# Fitting a minibinder to a mycobacterial YbaB/EbfC protein

The surface covered by this binder is mostly helical, with exposed aromatic and aliphatic side chains among polar and acidic ones. It belongs to a YbaB/EbfC family DNA-binding protein from Mycobacterium.

Target sequence: MTEAGTNRVGNRFDTAMSDDEYTAAFLKQTEMVQAAVAAFHADCERRSEELGPFGDDVQATLNRDGHLEDLYIDPTALTRYTHLELEDVITDALRGGAERLGAVLVETWHDHYEAENSPIRELLEE

Starting binder, 92 residues: LKAYKNSLKKLKRVLDIIERESDNEEYIEYLRKAKEAFKELISEIEENEGDPEKEKEIRVKFIVVRYKFAELIKSGGKVEFELDESDYDKVL

The two are predicted to dock like this:
Amino acid sequence: MTEAGTNRVGNRFDTAMSDDEYTAAFLKQTEMVQAAVAAFHADCERRSEELGPFGDDVQATLNRDGHLEDLYIDPTALTRYTHLELEDVITDALRGGAERLGAVLVETWHDHYEAENSPIRELLEE
Amino acid sequence: LKAYKNSLKKLKRVLDIIERESDNEEYIEYLRKAKEAFKELISEIEENEGDPEKEKEIRVKFIVVRYKFAELIKSGGKVEFELDESDYDKVL
Repeated sequence: MTEAGTNRVGNRFDTAMSDDEYTAAFLKQTEMVQAAVAAFHADCERRSEELGPFGDDVQATLNRDGHLEDLYIDPTALTRYTHLELEDVITDALRGGAERLGAVLVETWHDHYEAENSPIRELLEE
Repeated sequence: LKAYKNSLKKLKRVLDIIERESDNEEYIEYLRKAKEAFKELISEIEENEGDPEKEKEIRVKFIVVRYKFAELIKSGGKVEFELDESDYDKVL
């Protein structure tokens, strides 16, 4: 039976381990943490890709790192907007896209590192 | 963060055993750098108890220190123990 709840009491079995057993457990746990961190980054990539373009007449596509991968401008926007208005619409698409991405990445961090029973939090508190 | 301090103290136990049994001066030097990193992180934990922003930073540092120590002992000293910005970026 796994102990699913919050476990802040600590693991008394650590103090009973021999030095060799503890070293092996440490190395194994470190590999599990590495895999969990890799899963976090993979999830960041997945969620960022699932967001897709941001905006209407001007659509910005950002990657996980916040770099602009594509900028689409509706052909009719060039005749409907003045130059100053188009600059504002482009700026709004870029700003809104970056804000949406940032929120997703913060949520993903919380899910993996801080939420109760999150993968990385569980490993680090053992 | 109390569990992190206990873990670091147990890692010092492992480190001390390996250091005692090694006659490789370069490996011993890297192990001593790791021991200092453990001591510094323990102090940082004690100084910042109850600070949520520092707890996040400490969690990242704890992961990095574990990674670097594991790589050091898995390589038997062929990989040095050094903490730099790129190590922290991998966790973030």

At the start, the binder's first helix lay against target Asp19, Tyr22 and Phe26. Its third helix covered target Phe26 through Gln34 and reached Trp109 and Leu124, while its C-terminal end met target His41 and Tyr113.

All structures and binding effects here come from computation, not experiment. Each design was made from, and compared with, the incumbent, meaning the best design so far. Mutations always refer to the binder.

## Design 1

Leu11Phe, Arg59Tyr and Ala70Ile gave a predicted loss. Binder Leu11 and Ala70 had rested against target Phe26, and binder Arg59 against target Leu124. Larger side chains may have crowded Phe26, but the mutant could not be placed reliably enough to tell.

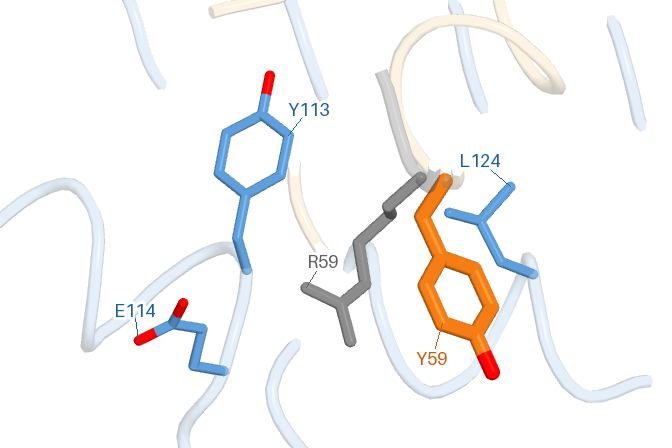
Arg59Tyr overlaid on the earlier pose, with the old side chain gray, the new one orange, and target Tyr113, Glu114 and Leu124 blue. These views use one predicted model apiece and draw its polar contacts as dashes; the discussion ignores those that don't recur across predictions.

## Design 2

Lys10Ile, Lys56Tyr and Phe62Val were predicted to weaken binding. The original side chains had, respectively, touched target Tyr22, grazed Glu114 and covered Leu124. Shrinking phenylalanine to valine could have cost hydrophobic contact, although the new arrangement was uncertain.

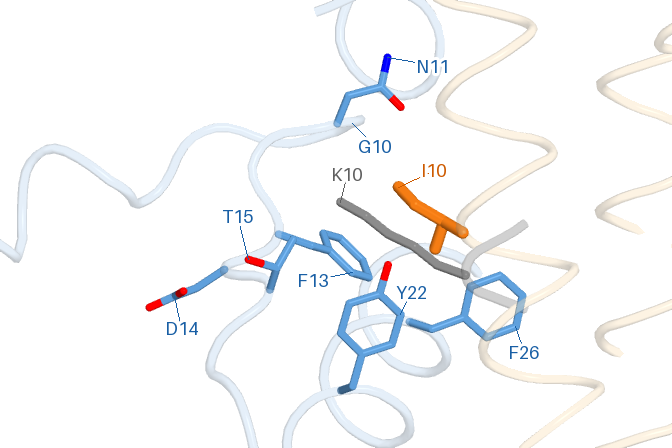
Lys10Ile near target Phe13, Tyr22 and Phe26.

## Design 3

With Lys10Glu, Leu11Phe and Ile73Arg, the modelled interaction got much weaker. No dependable complex emerged. Binder Ile73 had lain on target Phe26 and Leu27, a greasy patch probably ill suited to arginine, but the changes facing target Tyr22 and Phe26 from the first helix may also have mattered.

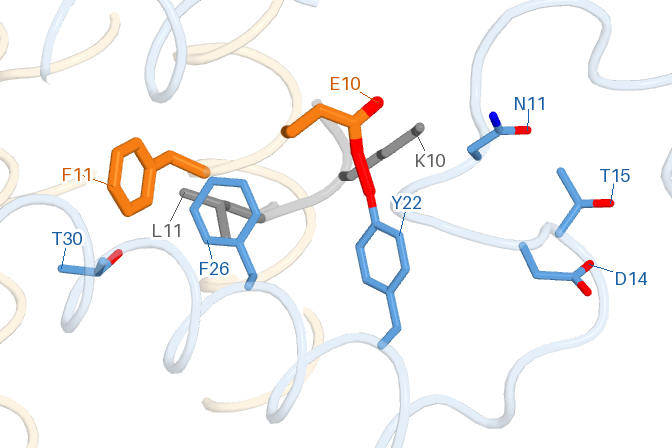
Lys10Glu and Leu11Phe near target Asp14, Tyr22 and Phe26.

## Design 4

Ile17Thr, Arg59Lys and Tyr67Glu brought a large predicted loss. The replaced residues had contacted target Asp19, Leu124, and Thr30 with Gln34, respectively. Glutamate cannot supply a ring's broad packing surface, a possible explanation that the uncertain model could not confirm.

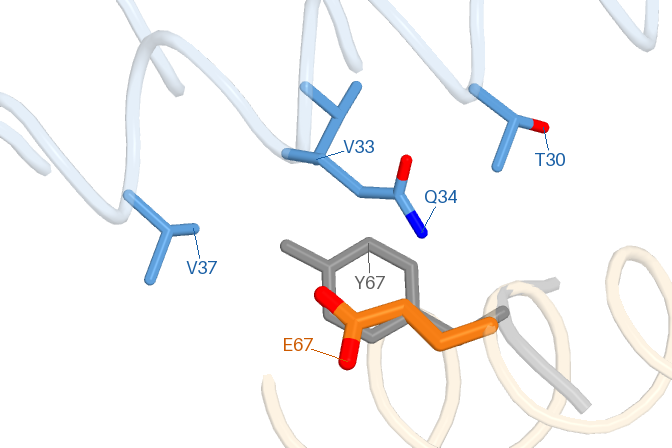
Tyr67Glu overlaid on the earlier pose, beside target Thr30, Val33, Gln34 and Val37.

## Design 5

The binder carrying Lys10Tyr, Arg13Glu and Tyr67Arg was predicted to bind far more weakly. Binder Arg13 had formed a salt bridge with target Asp19, so reversing its charge may have turned attraction into repulsion. The mutant's own contacts remained unresolved.

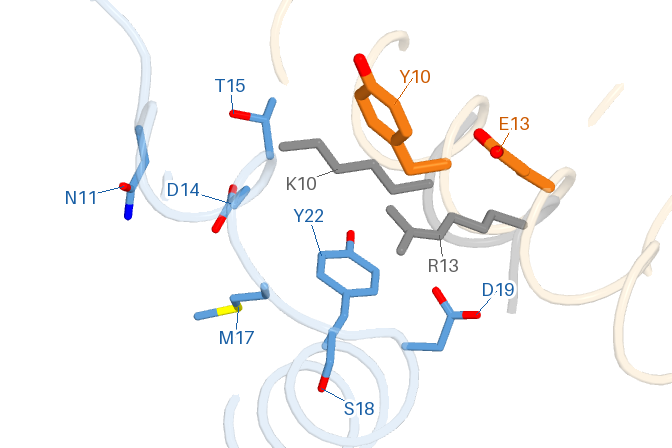
Lys10Tyr and Arg13Glu overlaid on the earlier pose, near target Asp19 and Tyr22.

## Design 6

Lys10Gln, Arg66Leu and Tyr67Phe were predicted to weaken binding sharply. Binder Arg66 had lain against target Phe26 while hydrogen bonding to Thr30. A leucine side chain cannot make that bond, though without a trustworthy structure the cause stayed open.

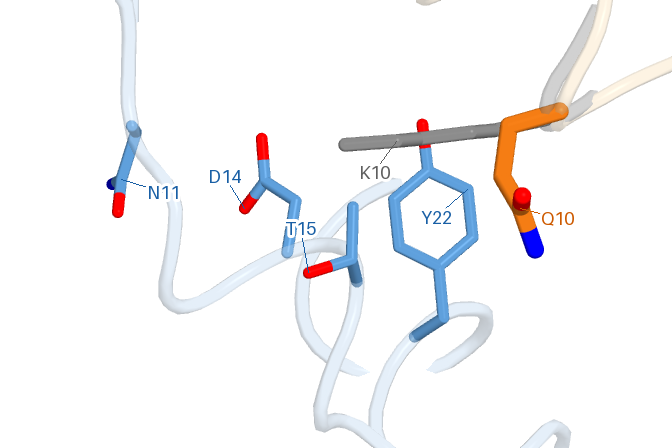
Lys10Gln overlaid on the earlier pose, near target Thr15 and Tyr22.

## Design 7

A large predicted loss followed Lys10Met, Arg13Thr and Leu92Asn. Threonine lacked the charge that had paired with target Asp19, and polar asparagine replaced a leucine touching target Trp109. Either could have hurt, but the binder's placement was unclear.

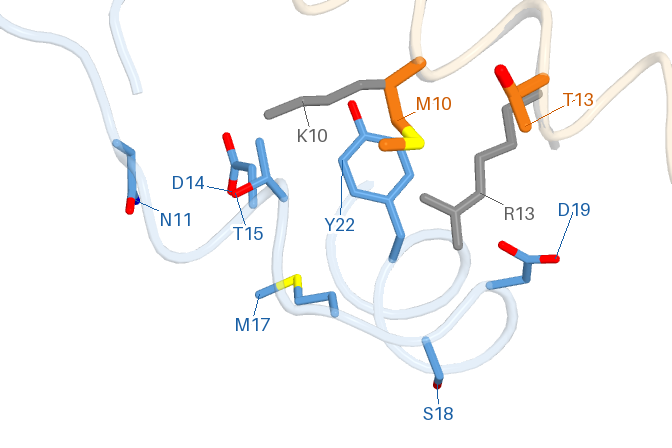
Lys10Met and Arg13Thr overlaid on the earlier pose, near target Asp19 and Tyr22.

## Design 8

Tyr4Leu, Leu11Ile and Lys56His made the modelled interaction much weaker. Binder Tyr4 had met target Leu124, and binder Leu11 had met target Phe26. Both positions stayed hydrophobic, and with no reliable new geometry the contacts did not explain the loss.

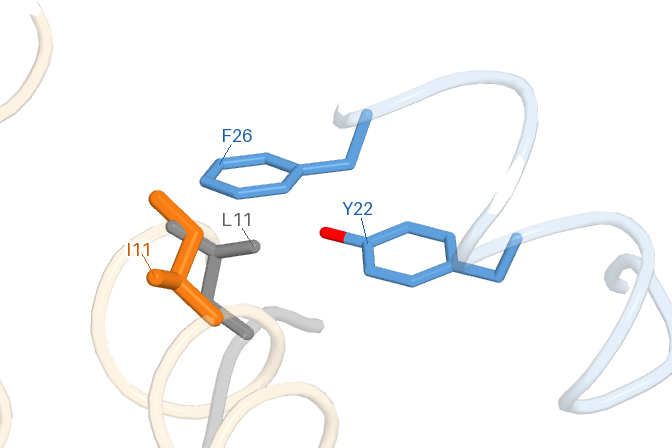
Leu11Ile beside target Tyr22 and Phe26.

## Design 9

Leu11Arg, Tyr67Phe and Ala70Ser were predicted to weaken binding greatly. All three positions had faced the target helix bearing Phe26 and Thr30. Burying arginine's charge there may have been costly, but the complex was too uncertain to say. The starting binder remained the incumbent.

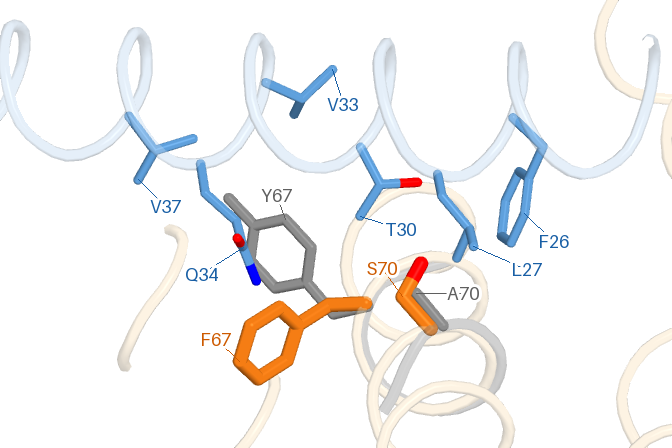
Tyr67Phe and Ala70Ser overlaid on the earlier pose, along target Phe26, Thr30 and Gln34.

## Design 10

Ala3Ile, Glu21Lys and Arg59Tyr were predicted to strengthen binding greatly. Binder positions 3 and 21 had made no lasting contact. Now Ile3 nestled against target Leu124 and Glu125, and Lys21 formed a salt bridge with target Asp20. Binder Tyr59 kept arginine's contact with target Leu124, while also leaning on Tyr113 and hydrogen bonding to its backbone.

Elsewhere, binder Asn6 bonded to the backbone of target Glu125, and binder Lys10 reached target Phe13 and Phe26. Binder Tyr4 and Ile63 left target Leu124, and binder Arg13 lost its salt bridge. Securing both ends of the first helix plausibly helped, though no mutation was tested alone. All three were carried forward in the new incumbent.

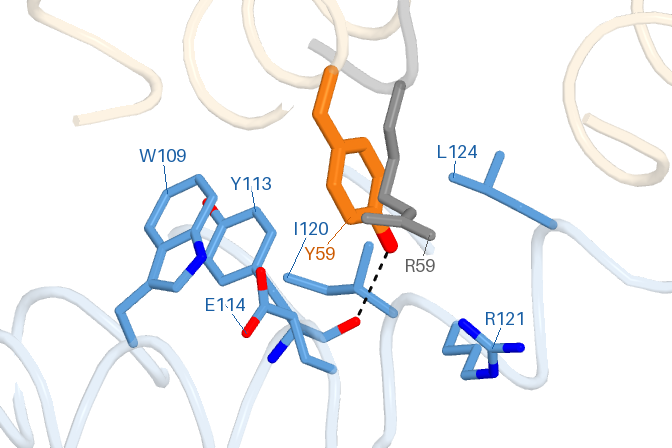
Arg59Tyr among target Trp109, Tyr113, Ile120 and Leu124.

## Design 11

Lys10Arg, Arg66Tyr and Lys90Glu produced a large predicted loss. Binder Arg10 traded a backbone bond at target Glu126 for a bond to Gln29. Binder Tyr66 packed more widely but lost the bond to target Thr30, and binder Leu11 and Ile63 lost their hold on target Phe26 and Tyr113. Binder Glu90 kept its backbone bond to target His41. Losing positive charge against an acidic target may have contributed.

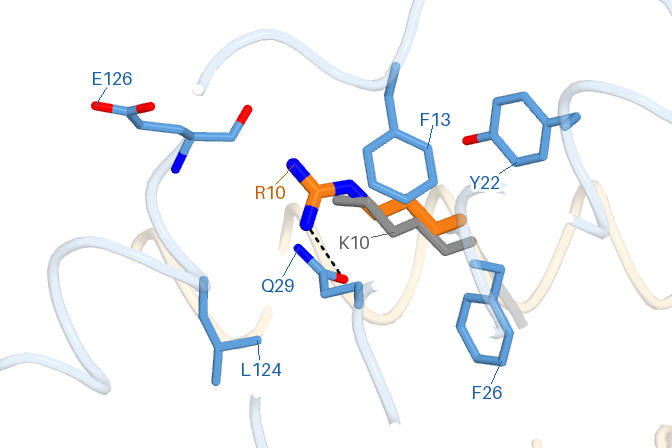
Lys10Arg among target Phe13, Tyr22, Phe26, Gln29 and Glu126.

## Design 12

With Arg66Ile, Tyr67Phe and Ala70Gly, the binder was predicted to bind more weakly. Its Ile66 gave up arginine's contact with target Phe26 and hydrogen bonds to Gln29 and Thr30. Its Gly70, a poor helix former, only brushed the surface. These costs apparently outweighed any benefit from Phe67 reaching target Val33 and Val37.

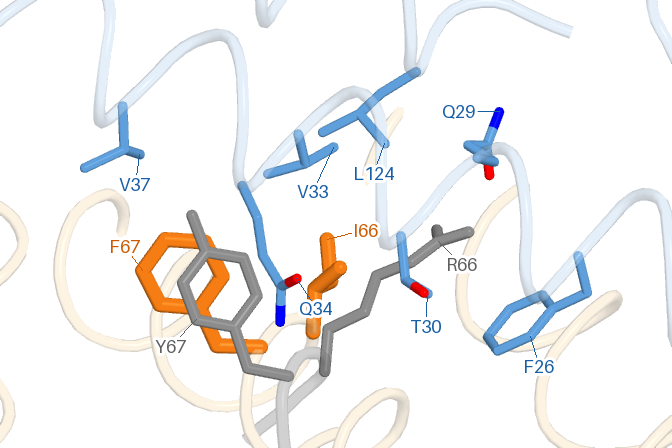
Arg66Ile and Tyr67Phe near target Phe26, Gln29, Thr30 and Val33.

## Design 13

After Arg20Gln, Lys21Glu and Tyr67Lys, the modelled interaction got far weaker. The incumbent's Arg20 and Lys21 had formed salt bridges with target Asp19 and Asp20. These vanished, and binder Glu21 sat near target Asp19, suggesting repulsion. Binder Lys67 still touched target Gln34, but binder Asn6 and Tyr59 lost their bonds to the target backbone.

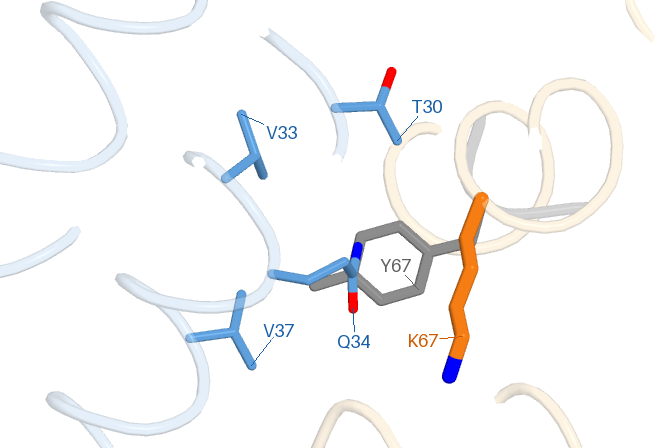
Tyr67Lys beside target Thr30, Val33, Gln34 and Val37.

## Design 14

Lys10His, Lys21Arg and Arg66Gln led to a predicted loss. The hydrogen bonds and salt bridge at these positions survived, and binder His10 added a bond to target Tyr22. However, binder positions 11 and 66 no longer covered target Phe26, and binder Ile63 left target Tyr113. Polar contacts, it seemed, could not compensate for lost packing.

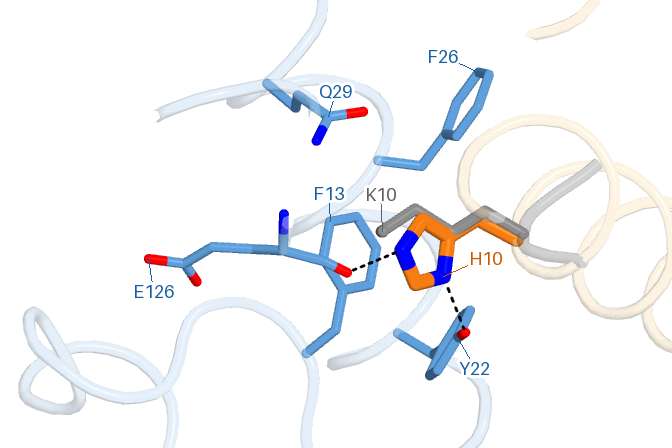
Lys10His among target Phe13, Tyr22, Phe26 and Glu126.

## Design 15

Ile3His, Lys21Pro and Phe69Leu left predicted binding about the same. Binder His3 kept target Glu125 but released Leu124, Pro21 lost the salt bridge, and Leu69 still met target Phe26. New contacts from binder Ser7 and Ile63 to target Leu124 may have offset the losses. The incumbent stayed.

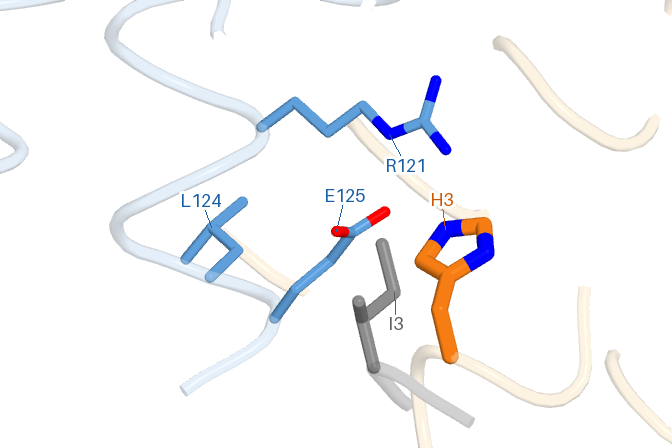
Ile3His near target Arg121, Leu124 and Glu125.

## Design 16

With Arg20Asn, Tyr67Phe and Ala70Ser, the binder was predicted to bind more tightly. Its Phe67 spread across target Thr30, Val33 and Gln34, where tyrosine had touched only Gln34. Its Ser70 kept alanine's packing against target Thr30 and added a hydrogen bond, while its Asn20 gave up the salt bridge to target Asp19. This design became the incumbent.

Tyr67Phe and Ala70Ser had also appeared in design 9. That casts suspicion on Leu11Arg there, although the parent sequences differed too.

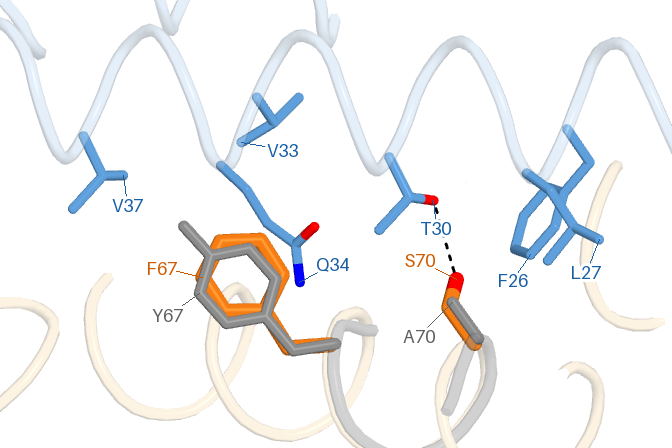
Tyr67Phe and Ala70Ser along target Thr30, Val33 and Gln34.

## Design 17

Arg13Met, Val14Trp and Phe67Glu caused a large predicted loss. Binder Arg13 had bonded to the backbone of target Thr15 and Met17, and binder Val14 had fitted among target Tyr22, Thr23 and Phe26. Lost bonds, an oversized tryptophan or a charge beside target Val33 were all plausible causes, but no credible placement emerged to distinguish them.

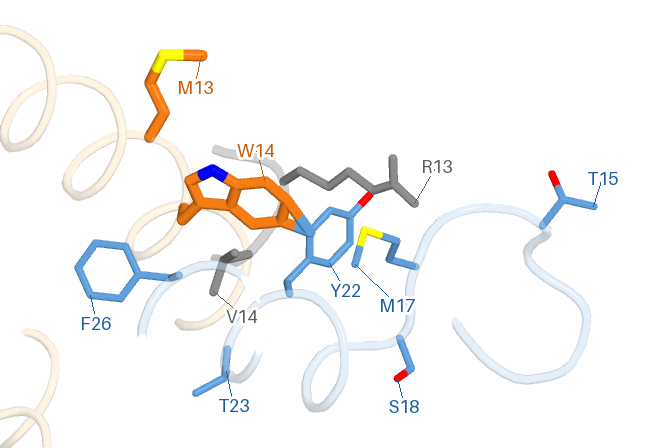
Val14Trp and Arg13Met near target Thr15, Met17, Tyr22 and Phe26.

## Design 18

Lys10Tyr, Ile17Asn and Tyr59Met were predicted to weaken binding. Binder Tyr10 retained only target Tyr22, losing Phe13, Phe26 and the bond to Glu126. Binder Met59 touched target Tyr113 but lacked a hydroxyl for its backbone. A new bond from binder Asn17 to target Asp19, and added packing elsewhere, apparently fell short.

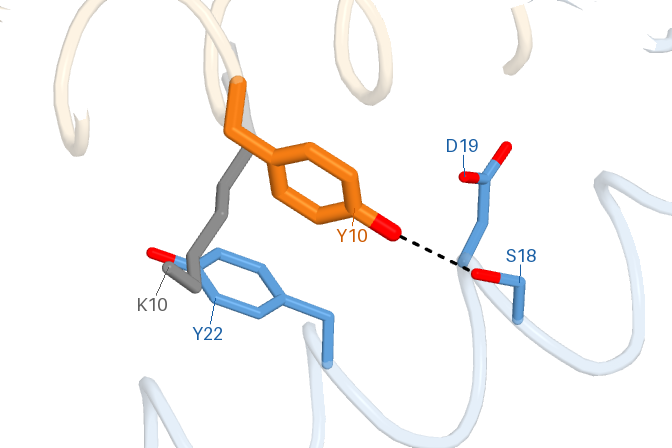
Lys10Tyr near target Ser18, Asp19 and Tyr22, with the old binder overlaid on the new pose.

## Design 19

Val60Ile, Ser70His and Ile73Val left the modelled interaction essentially unchanged. Binder Ile60 still met target Trp109. Binder His70 shifted the hydrogen bond from target Thr30 to Glu31 and reached Leu27, perhaps balancing the contacts that binder positions 73 and 74 lost with target Phe26 and Leu27. The incumbent was retained.

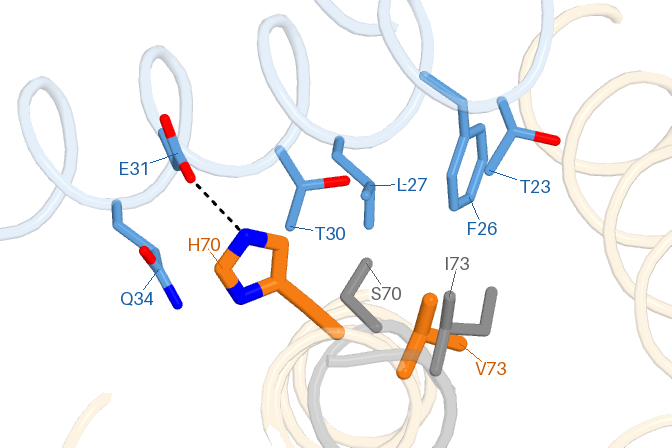
Ser70His and Ile73Val near target Phe26, Leu27, Thr30 and Glu31.

## What the target wants

Design 16 was the best overall, with a confidently modelled interface, and was predicted to bind far more tightly than the start. It carried Ala3Ile, Arg20Asn, Glu21Lys, Arg59Tyr, Tyr67Phe and Ala70Ser.

Final sequence: LKIYKNSLKKLKRVLDIIENKSDNEEYIEYLRKAKEAFKELISEIEENEGDPEKEKEIYVKFIVVRFKFSELIKSGGKVEFELDESDYDKVL

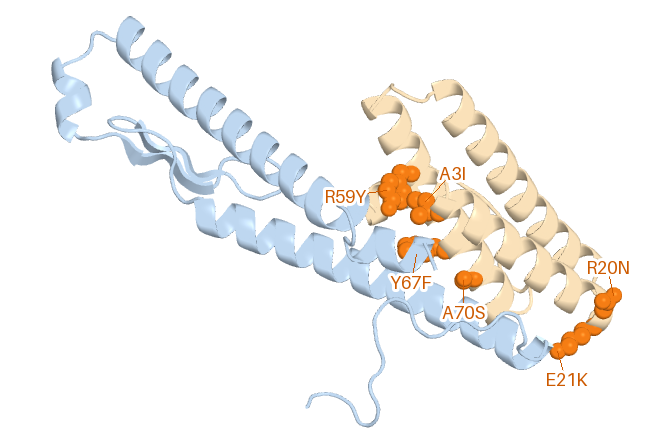
The final complex, with the target pale blue, the binder pale orange and side chains that differ from the start as orange spheres.

Because mutations came in groups, preferences at single positions are inferences. The predictions favor surrounding target Tyr22 and Phe26 with nonpolar surface, supplied by binder Leu11, Val14, Phe69 and Ile73 and the long stems of Lys10 and Arg66. Those last two also offer hydrogen bonds, and every design that replaced either brought a predicted loss.

Around this center, the predictions favor a binder with tyrosine at 59 to pack against and bond to target Tyr113, phenylalanine at 67 over target Val33, and serine or histidine at 70 to bond to the same target helix. Isoleucine at 3 and lysine at 21 suited target Leu124 and Asp20, although both were replaceable in one combination.

The predictions argue against acidic residues facing target Asp19 and Asp20, charges at binder positions 11, 67 and 73, and a bulky residue at 14. They favor adding polar contacts while keeping the target's aromatic patch covered.